# A helical minibinder against a bacterial plasmid stabilization protein

The surface we are looking at belongs to a bacterial plasmid stabilization protein. The binder covered a set of strands bearing both hydrophobic and basic side chains, a lysine-rich loop, and a helix near the target's C terminus.

Target sequence: MYKIIFTNASFKDIEKLDKKIRGKIITELTSLSRSPLDFKRDIKKLKGVDKNIYRLRVGEFRIIYFLSDIKLIVLRIIDRKDLVKIINAMKLN

Starting minibinder, 84 residues: MKFEEIAERLKKLLKRLVENGEPTDDDVEEFKEIAEELSEEIEELLENFDEEEIIELPGDVAEFIDLATIYAAVIFDLYIDDLQ

Predicted complex (target, then binder):
Amino acid sequence: MYKIIFTNASFKDIEKLDKKIRGKIITELTSLSRSPLDFKRDIKKLKGVDKNIYRLRVGEFRIIYFLSDIKLIVLRIIDRKDLVKIINAMKLN
Amino acid sequence: MKFEEIAERLKKLLKRLVENGEPTDDDVEEFKEIAEELSEEIEELLENFDEEEIIELPGDVAEFIDLATIYAAVIFDLYIDDLQ
Repeated sequence: MYKIIFTNASFKDIEKLDKKIRGKIITELTSLSRSPLDFKRDIKKLKGVDKNIYRLRVGEFRIIYFLSDIKLIVLRIIDRKDLVKIINAMKLN
Repeated sequence: MKFEEIAERLKKLLKRLVENGEPTDDDVEEFKEIAEELSEEIEELLENFDEEEIIELPGDVAEFIDLATIYAAVIFDLYIDDLQ
């Protein structure tokens, strides 16, 4: 069972969320911490990029996390809409 | 290593990705190097981490991690129709 750890950035990410969405993400993270290698989830390792960085998809949110030993470190919780905004802003500039 | 310098490299990688629509092989290799440094930094932080549930990131490390996770997420979603 992995210990879930937030960064100050990811803690702010989850604090900003609506109570219902935050509860869903916490439930998924708790399930992930018990079975982090369960292939039935929307989990992908970022191939060709890094050995220990993973993505979990929960609805419109992308949870980027790092596995080290018995620790699951949540790096960021990203709304898909924010990704689109970042890409569109860069294309317009 | 200066995390501000790595953050600028990540911004350039993101800009090239948006301009080209896809990463080049050189861009992917550059990101792999940056991702290895990210992994090493996270492991170093964990060595000094006590039993708390929140890791306090220094500001320059936080910016580096933020840009790296955005680039990783964009690369992954660009290979999936969710962004197209």

Nothing here was measured: the structures and the effects on binding were all computed, and are best taken as plausible guesses.

At the start, binder helix 1 rested on target Ile87 and Met90, and helix 2 ran from the target's loop to Phe66. Helix 3 followed the target's first strand, while helix 4 crossed Ile64 and several arginines. Each variant was made from the best design so far, which I will call the parent.

## Around the starting interface

We begin with V18Q, E53I, T69K and L83G, which together made predicted binding far weaker. The variant had no reliable pose, so we have only the parent to reason from. There, binder Val18 lay against target Ile87 and Met90, and binder Thr69 against target Ile64, Leu75 and Arg76. A lysine between hydrophobic residues and an arginine is one suspect among the four mutations.

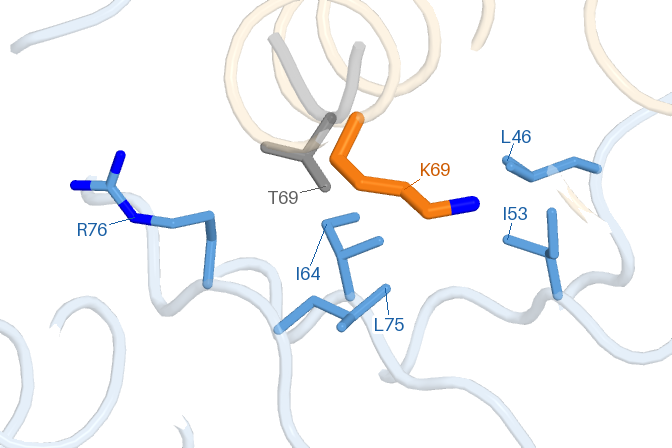
T69K near target Ile64, Leu75 and Arg76, with the old side chain gray, the new one orange and target residues blue. In every panel, a dashed line is a polar contact in that particular model; the description keeps to bonds found in a majority of the models.

Next came L46V, E52Y, E53A and D77N, and predicted binding weakened. This binder could not be placed with confidence either. Binder Leu46 had touched target Lys71 and Ile73, which a shorter valine might not reach. Binder Asp77 had formed a salt bridge with target Arg62, something neutral asparagine cannot do.

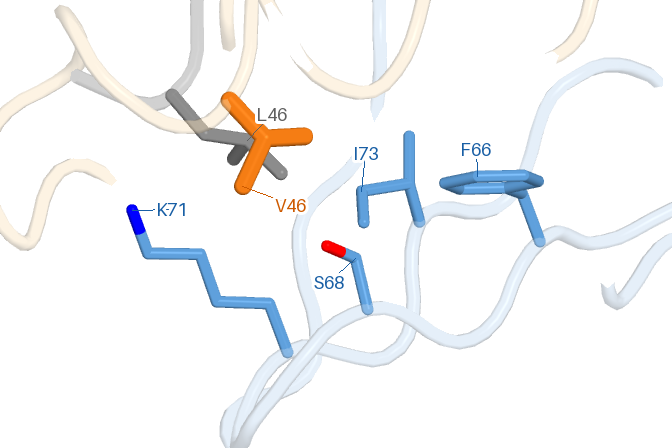
L46V beside target Phe66, Lys71 and Ile73.

L14F with K32Q left predicted binding about where it was, so the parent stayed. Binder Phe14 lay on target Met90, just as leucine had. Binder Lys32 had touched target Gly48 and Val49, whereas glutamine kept Val49 and hydrogen-bonded to the backbone of Lys47. Elsewhere, contacts were both gained and lost, perhaps cancelling out.

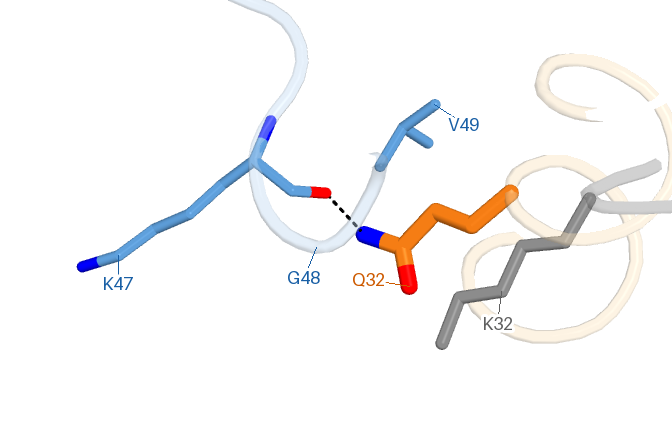
K32Q with target Lys47, Gly48 and Val49.

Pairing K32A with E56D also made little difference to predicted binding, and neither was kept. Binder Ala32 only grazed target Gly48 and Val49, and binder Asp56 largely gave up glutamate's contact with target Asn8. The longer original side chains had apparently contributed little.

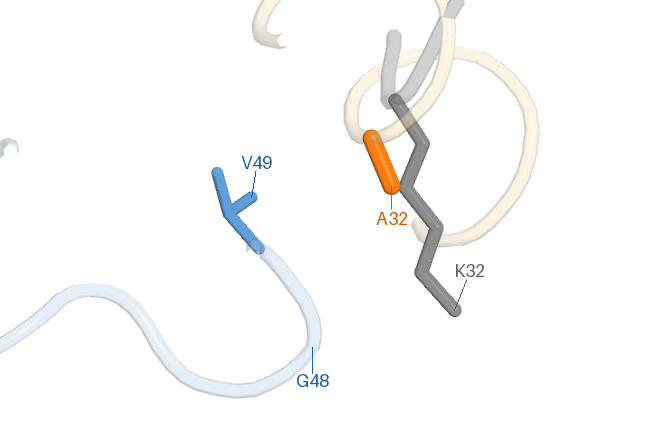
K32A next to target Gly48 and Val49.

With E43A and E51Y, predicted binding was much weaker, and no dependable pose emerged. Binder Glu43 had leaned on target Phe66, while binder Glu51 made a backbone hydrogen bond with target Lys3. Lost packing, or lost negative charge near that lysine, could have been responsible.

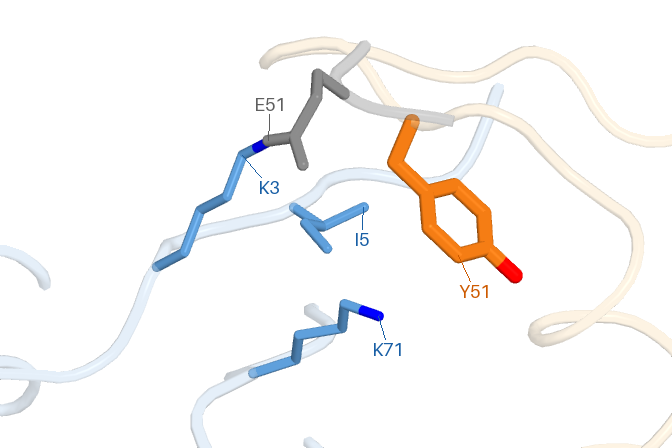
E51Y near target Lys3, Ile5 and Lys71, with the variant laid onto the parent's pose.

The combination of E53D and D77L weakened predicted binding and again left the pose uncertain. Binder Glu53 had bonded to target Phe6 through the backbone, which aspartate could in principle still do. Leucine at 77, however, could not replace the salt bridge to target Arg62, making it the likelier cause.

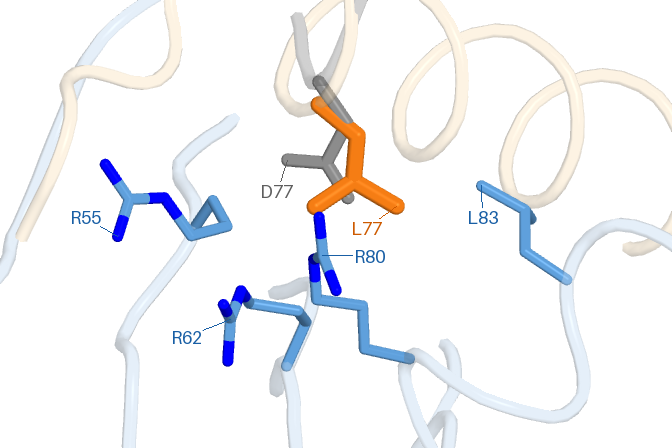
D77L among target Arg55, Arg62, Arg80 and Leu83.

## The basic loop and the strands

Then came two mutations, K32E and I55K, and predicted binding became far stronger. Binder residue 32 moved from target Gly48 and Val49 to a salt bridge with Lys47, and a negative charge plausibly suited this lysine-rich loop. Binder Lys55 retained isoleucine's contact with target Ile5 and its backbone bond to Asn8, though not the one to Phe6. The charge reversal is the easier explanation, but it was never tried alone. This variant became the parent.

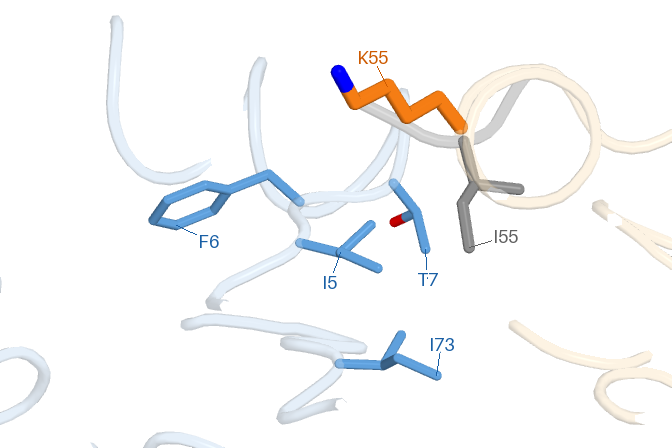
I55K with target Ile5, Phe6, Thr7 and Ile73.

Adding K11E, A35M, E43Q and L46F strengthened predicted binding again, and all four were carried forward. Binder Ala35 had hardly reached target Ile53, whereas methionine settled against target Leu46. Binder residue 46 went from touching target Phe66 and Ile73 to touching Ile73 and Leu75. Binder Gln43 preserved the contact with target Phe66 and the hydrogen bond to Ser68, and residue 11 stayed peripheral. The larger hydrophobic side chains may have filled the interface better.

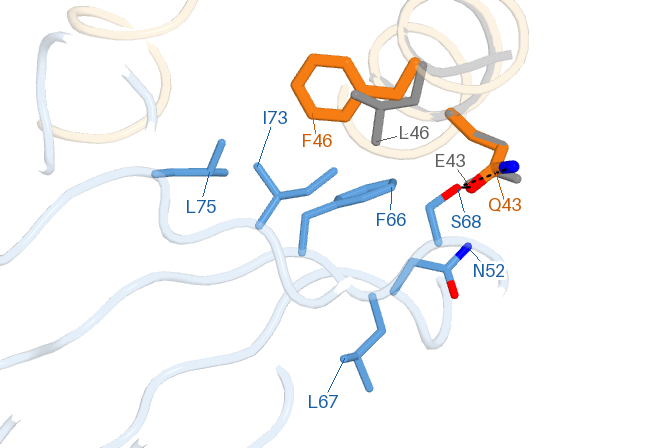
E43Q and L46F beside target Phe66, Ser68, Ile73 and Leu75.

## Along binder helix 4

A73W and Y79F gave far weaker predicted binding. Binder Ala73 had touched only target Ile64, and tryptophan added Leu46, Tyr54 and Arg55. Meanwhile, binder Phe79 scarcely reached target Ile87, where tyrosine had rested, and binder Asp77 and Leu78 lost their packing against target Arg62 and Arg80. I would infer that the bulky ring wedged the helix away from its other partners.

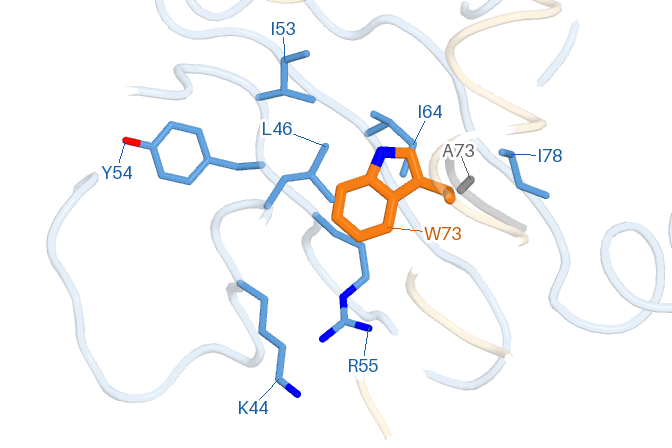
A73W among target Leu46, Tyr54, Arg55 and Ile64.

When L14N, E32Q, F76Y and I80M were combined, predicted binding weakened sharply, and the binder adopted a different pose. Binder Phe76 had nestled among target Lys44, Leu46, Lys47 and Arg55, but tyrosine sat on Met90 and Leu92. Binder residues 32 and 80 also left target Lys47 for Leu92, and residue 14 moved from target Met90 to Gly48. So large a rearrangement cannot be pinned on one mutation.

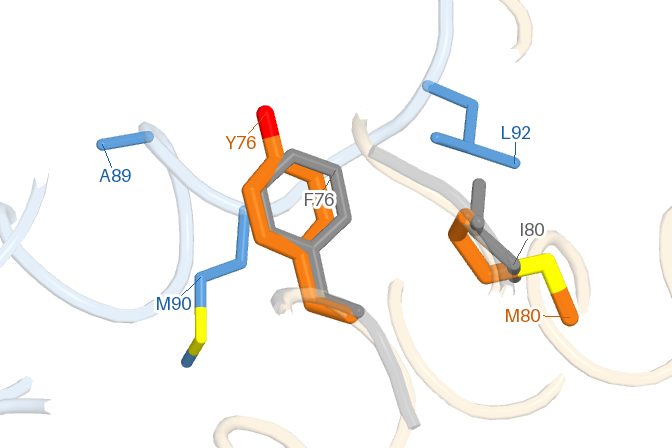
F76Y and I80M near target Ala89, Met90 and Leu92, with the parent binder laid onto the new pose.

## Binder helix 2 over target Ile53 and Phe66

E36Q together with I42L produced stronger predicted binding and gave us a new parent. Binder Glu36 had no consistent partner, while glutamine hydrogen-bonded to target Lys51. Binder Leu42 kept isoleucine's contact with target Phe66 and added Ile53. Leucine is the same size but branches farther from the backbone, which may have fitted this patch better. Either mutation, or both, could account for the gain.

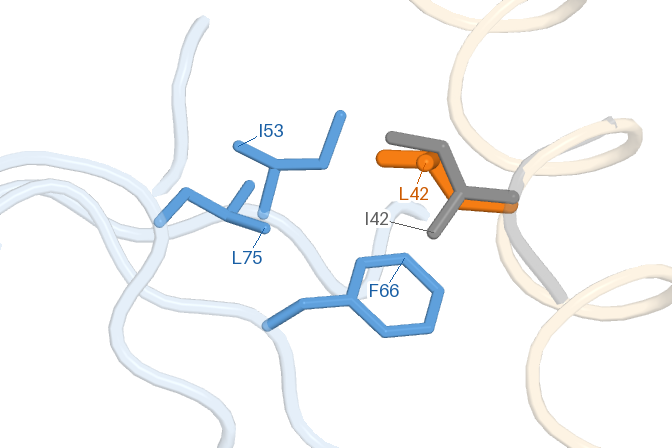
I42L with target Ile53, Phe66 and Leu75.

From there, F31M and L42M made predicted binding weaker. Binder Met42 retained target Ile53 and Phe66 and even reached Leu75. But binder Phe31 had rested on target Lys47, and methionine merely brushed Leu46. Binder Glu32 also lost its packing against Lys47, so a looser hold on the loop may have outweighed the added contacts.

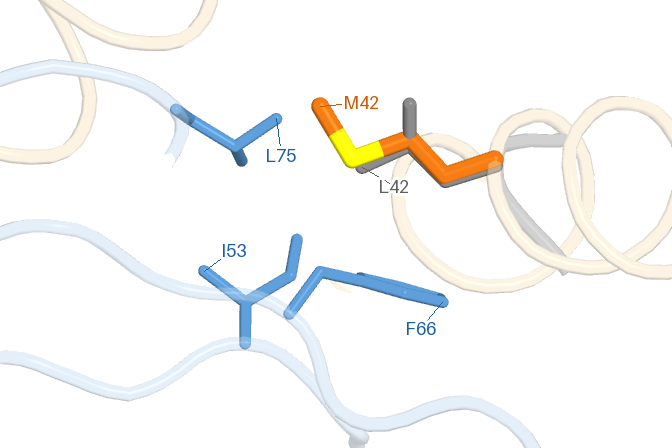
L42M with target Ile53, Phe66 and Leu75.

## The first strand and the arginine cluster

For I54E with L57Y, predicted binding was weaker than the parent's. Binder Ile54 had sat among target Ile5, Lys71 and Ile73, where glutamate found no lasting contact. Binder Tyr57 met target Thr7 more fully than leucine had, but binder Lys55 lost both target Ile5 and its backbone bond to Asn8. A hydrophobic residue at 54 probably helped anchor this stretch.

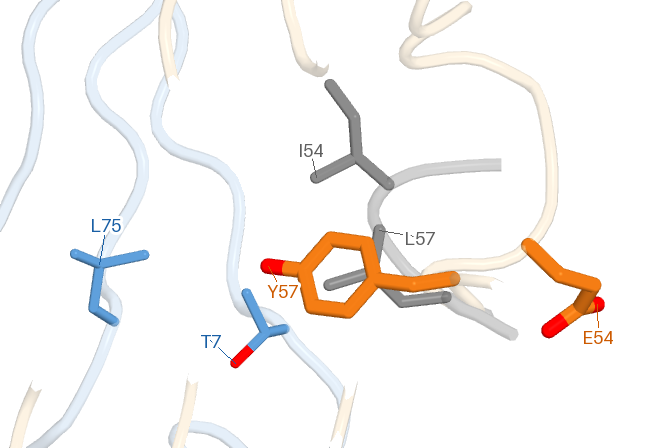
I54E and L57Y near target Thr7 and Leu75, with the parent binder laid onto the new pose.

Combining I54W with D77H likewise weakened predicted binding. Binder Trp54 only skimmed target Ile5, suggesting that shape mattered there as well as hydrophobicity. In this parent, binder Asp77 formed salt bridges with target Arg55, Arg57 and Arg62. Histidine, which is mostly neutral, made none of them and lay against Arg80 and Leu83.

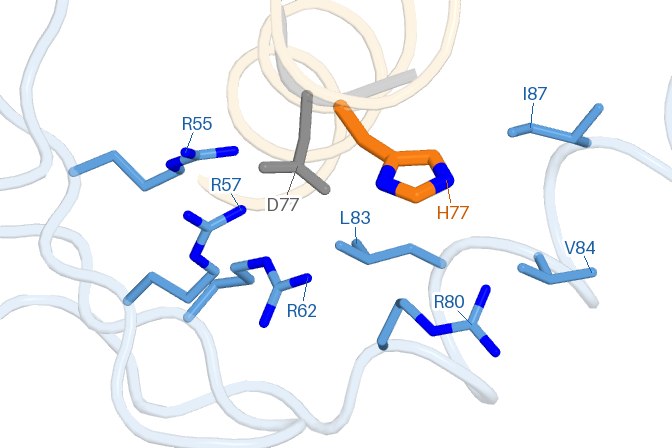
D77H with target Arg55, Arg57, Arg62, Arg80 and Leu83.

## The target's C-terminal helix and basic loop

The variant carrying E11W, L14Y, Q36M and D66E was predicted to bind far more weakly. Binder residues 11 and 14 shifted from around target Met90 to Ile87, while binder Val18 lost target Ile87 and Lys91. Binder Met36 traded the hydrogen bond with target Lys51 for contact with Lys47, and binder Glu66 settled on target Ala9, which aspartate had only grazed. The two large rings may have pushed helix 1 out of position.

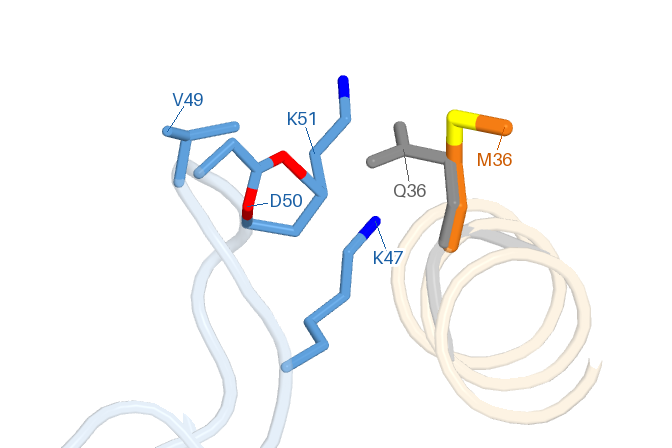
Q36M beside target Lys47, Val49, Asp50 and Lys51.

After M35V, Q36E, Q43K and V74A, predicted binding was essentially unchanged, and the parent was retained. Binder Val35 kept target Leu46 but lost Lys51 and Ile53, and binder Ala74 kept target Leu83 but lost Ile86 and Ile87. The hydrogen bonds to target Lys51 and Ser68 disappeared too. The contacts do not readily explain this tolerance, though it suggests that neither bond was essential.

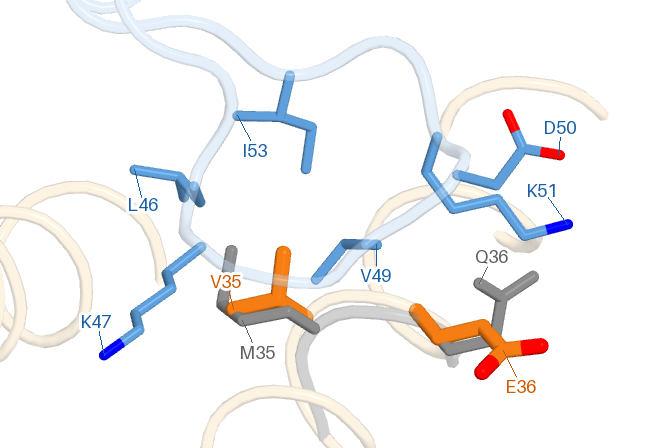
M35V and Q36E near target Leu46, Lys51 and Ile53.

With K15N, E32L, L57E and I80V, predicted binding was far weaker, and no trustworthy pose was found. In the parent, binder Lys15 lay on target Met90, binder Glu32 and Ile80 both touched target Lys47, and binder Leu57 hardly met target Thr7. Removing the acid and shortening the isoleucine may have loosened the grip on the loop, but the four effects cannot be separated.

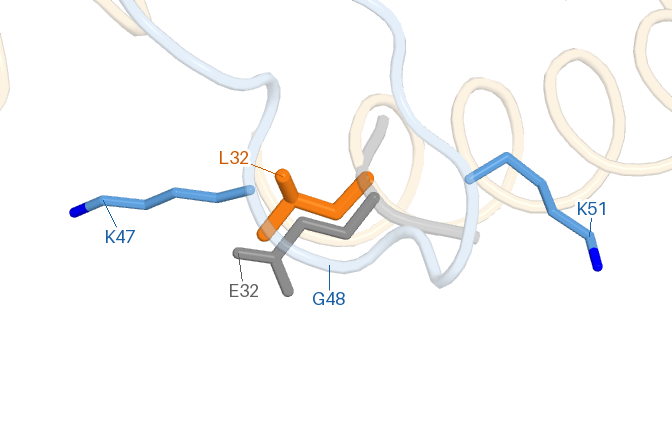
E32L with target Lys47, Gly48 and Lys51.

## The whole interface

The best design overall was the parent formed by adding E36Q and I42L, which also carried K11E, K32E, A35M, E43Q, L46F and I55K. Its predicted binding was far stronger than the starting design's, and its interface was modelled with confidence.

Final sequence: MKFEEIAERLEKLLKRLVENGEPTDDDVEEFEEIMQELSEELQELFENFDEEEIKELPGDVAEFIDLATIYAAVIFDLYIDDLQ

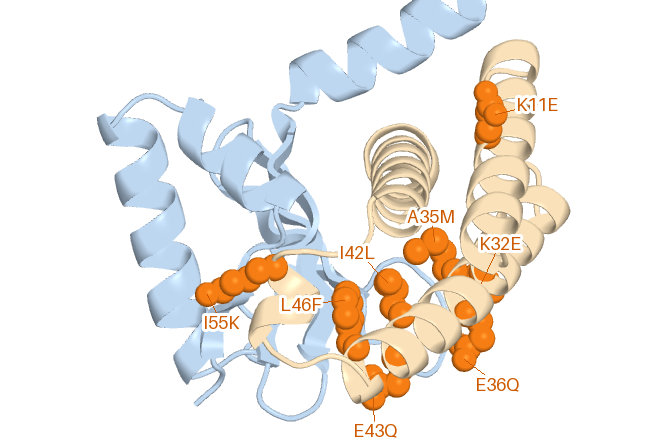
The final complex, with the target pale blue, the binder pale orange and side chains that differ from the start as orange spheres.

So what did this target want from a binder? Because mutations always came in groups, each preference is an inference. The predictions favored acids facing the target's basic patches: binder Glu32 by target Lys47, Glu51 by target Lys3, and Asp77 among target Arg55, Arg57 and Arg62, supported by binder Asp81.

They also favored well-fitted hydrophobic side chains. Binder Leu42 and Phe46 covered target Ile53, Phe66, Ile73 and Leu75, binder Ile54 held target Ile5, and binder Phe31 and Phe76 lay against target Lys47. On helix 1, modestly sized Leu14 and Val18 met the target's C-terminal helix. Binder positions 35, 36, 43 and 74 appeared more forgiving.

The things to avoid, by these predictions, were losing the acid at binder position 77, placing a charge or a large ring at 54, and crowding 73 with tryptophan. Added contacts did not ensure stronger predicted binding when neighboring residues lost theirs.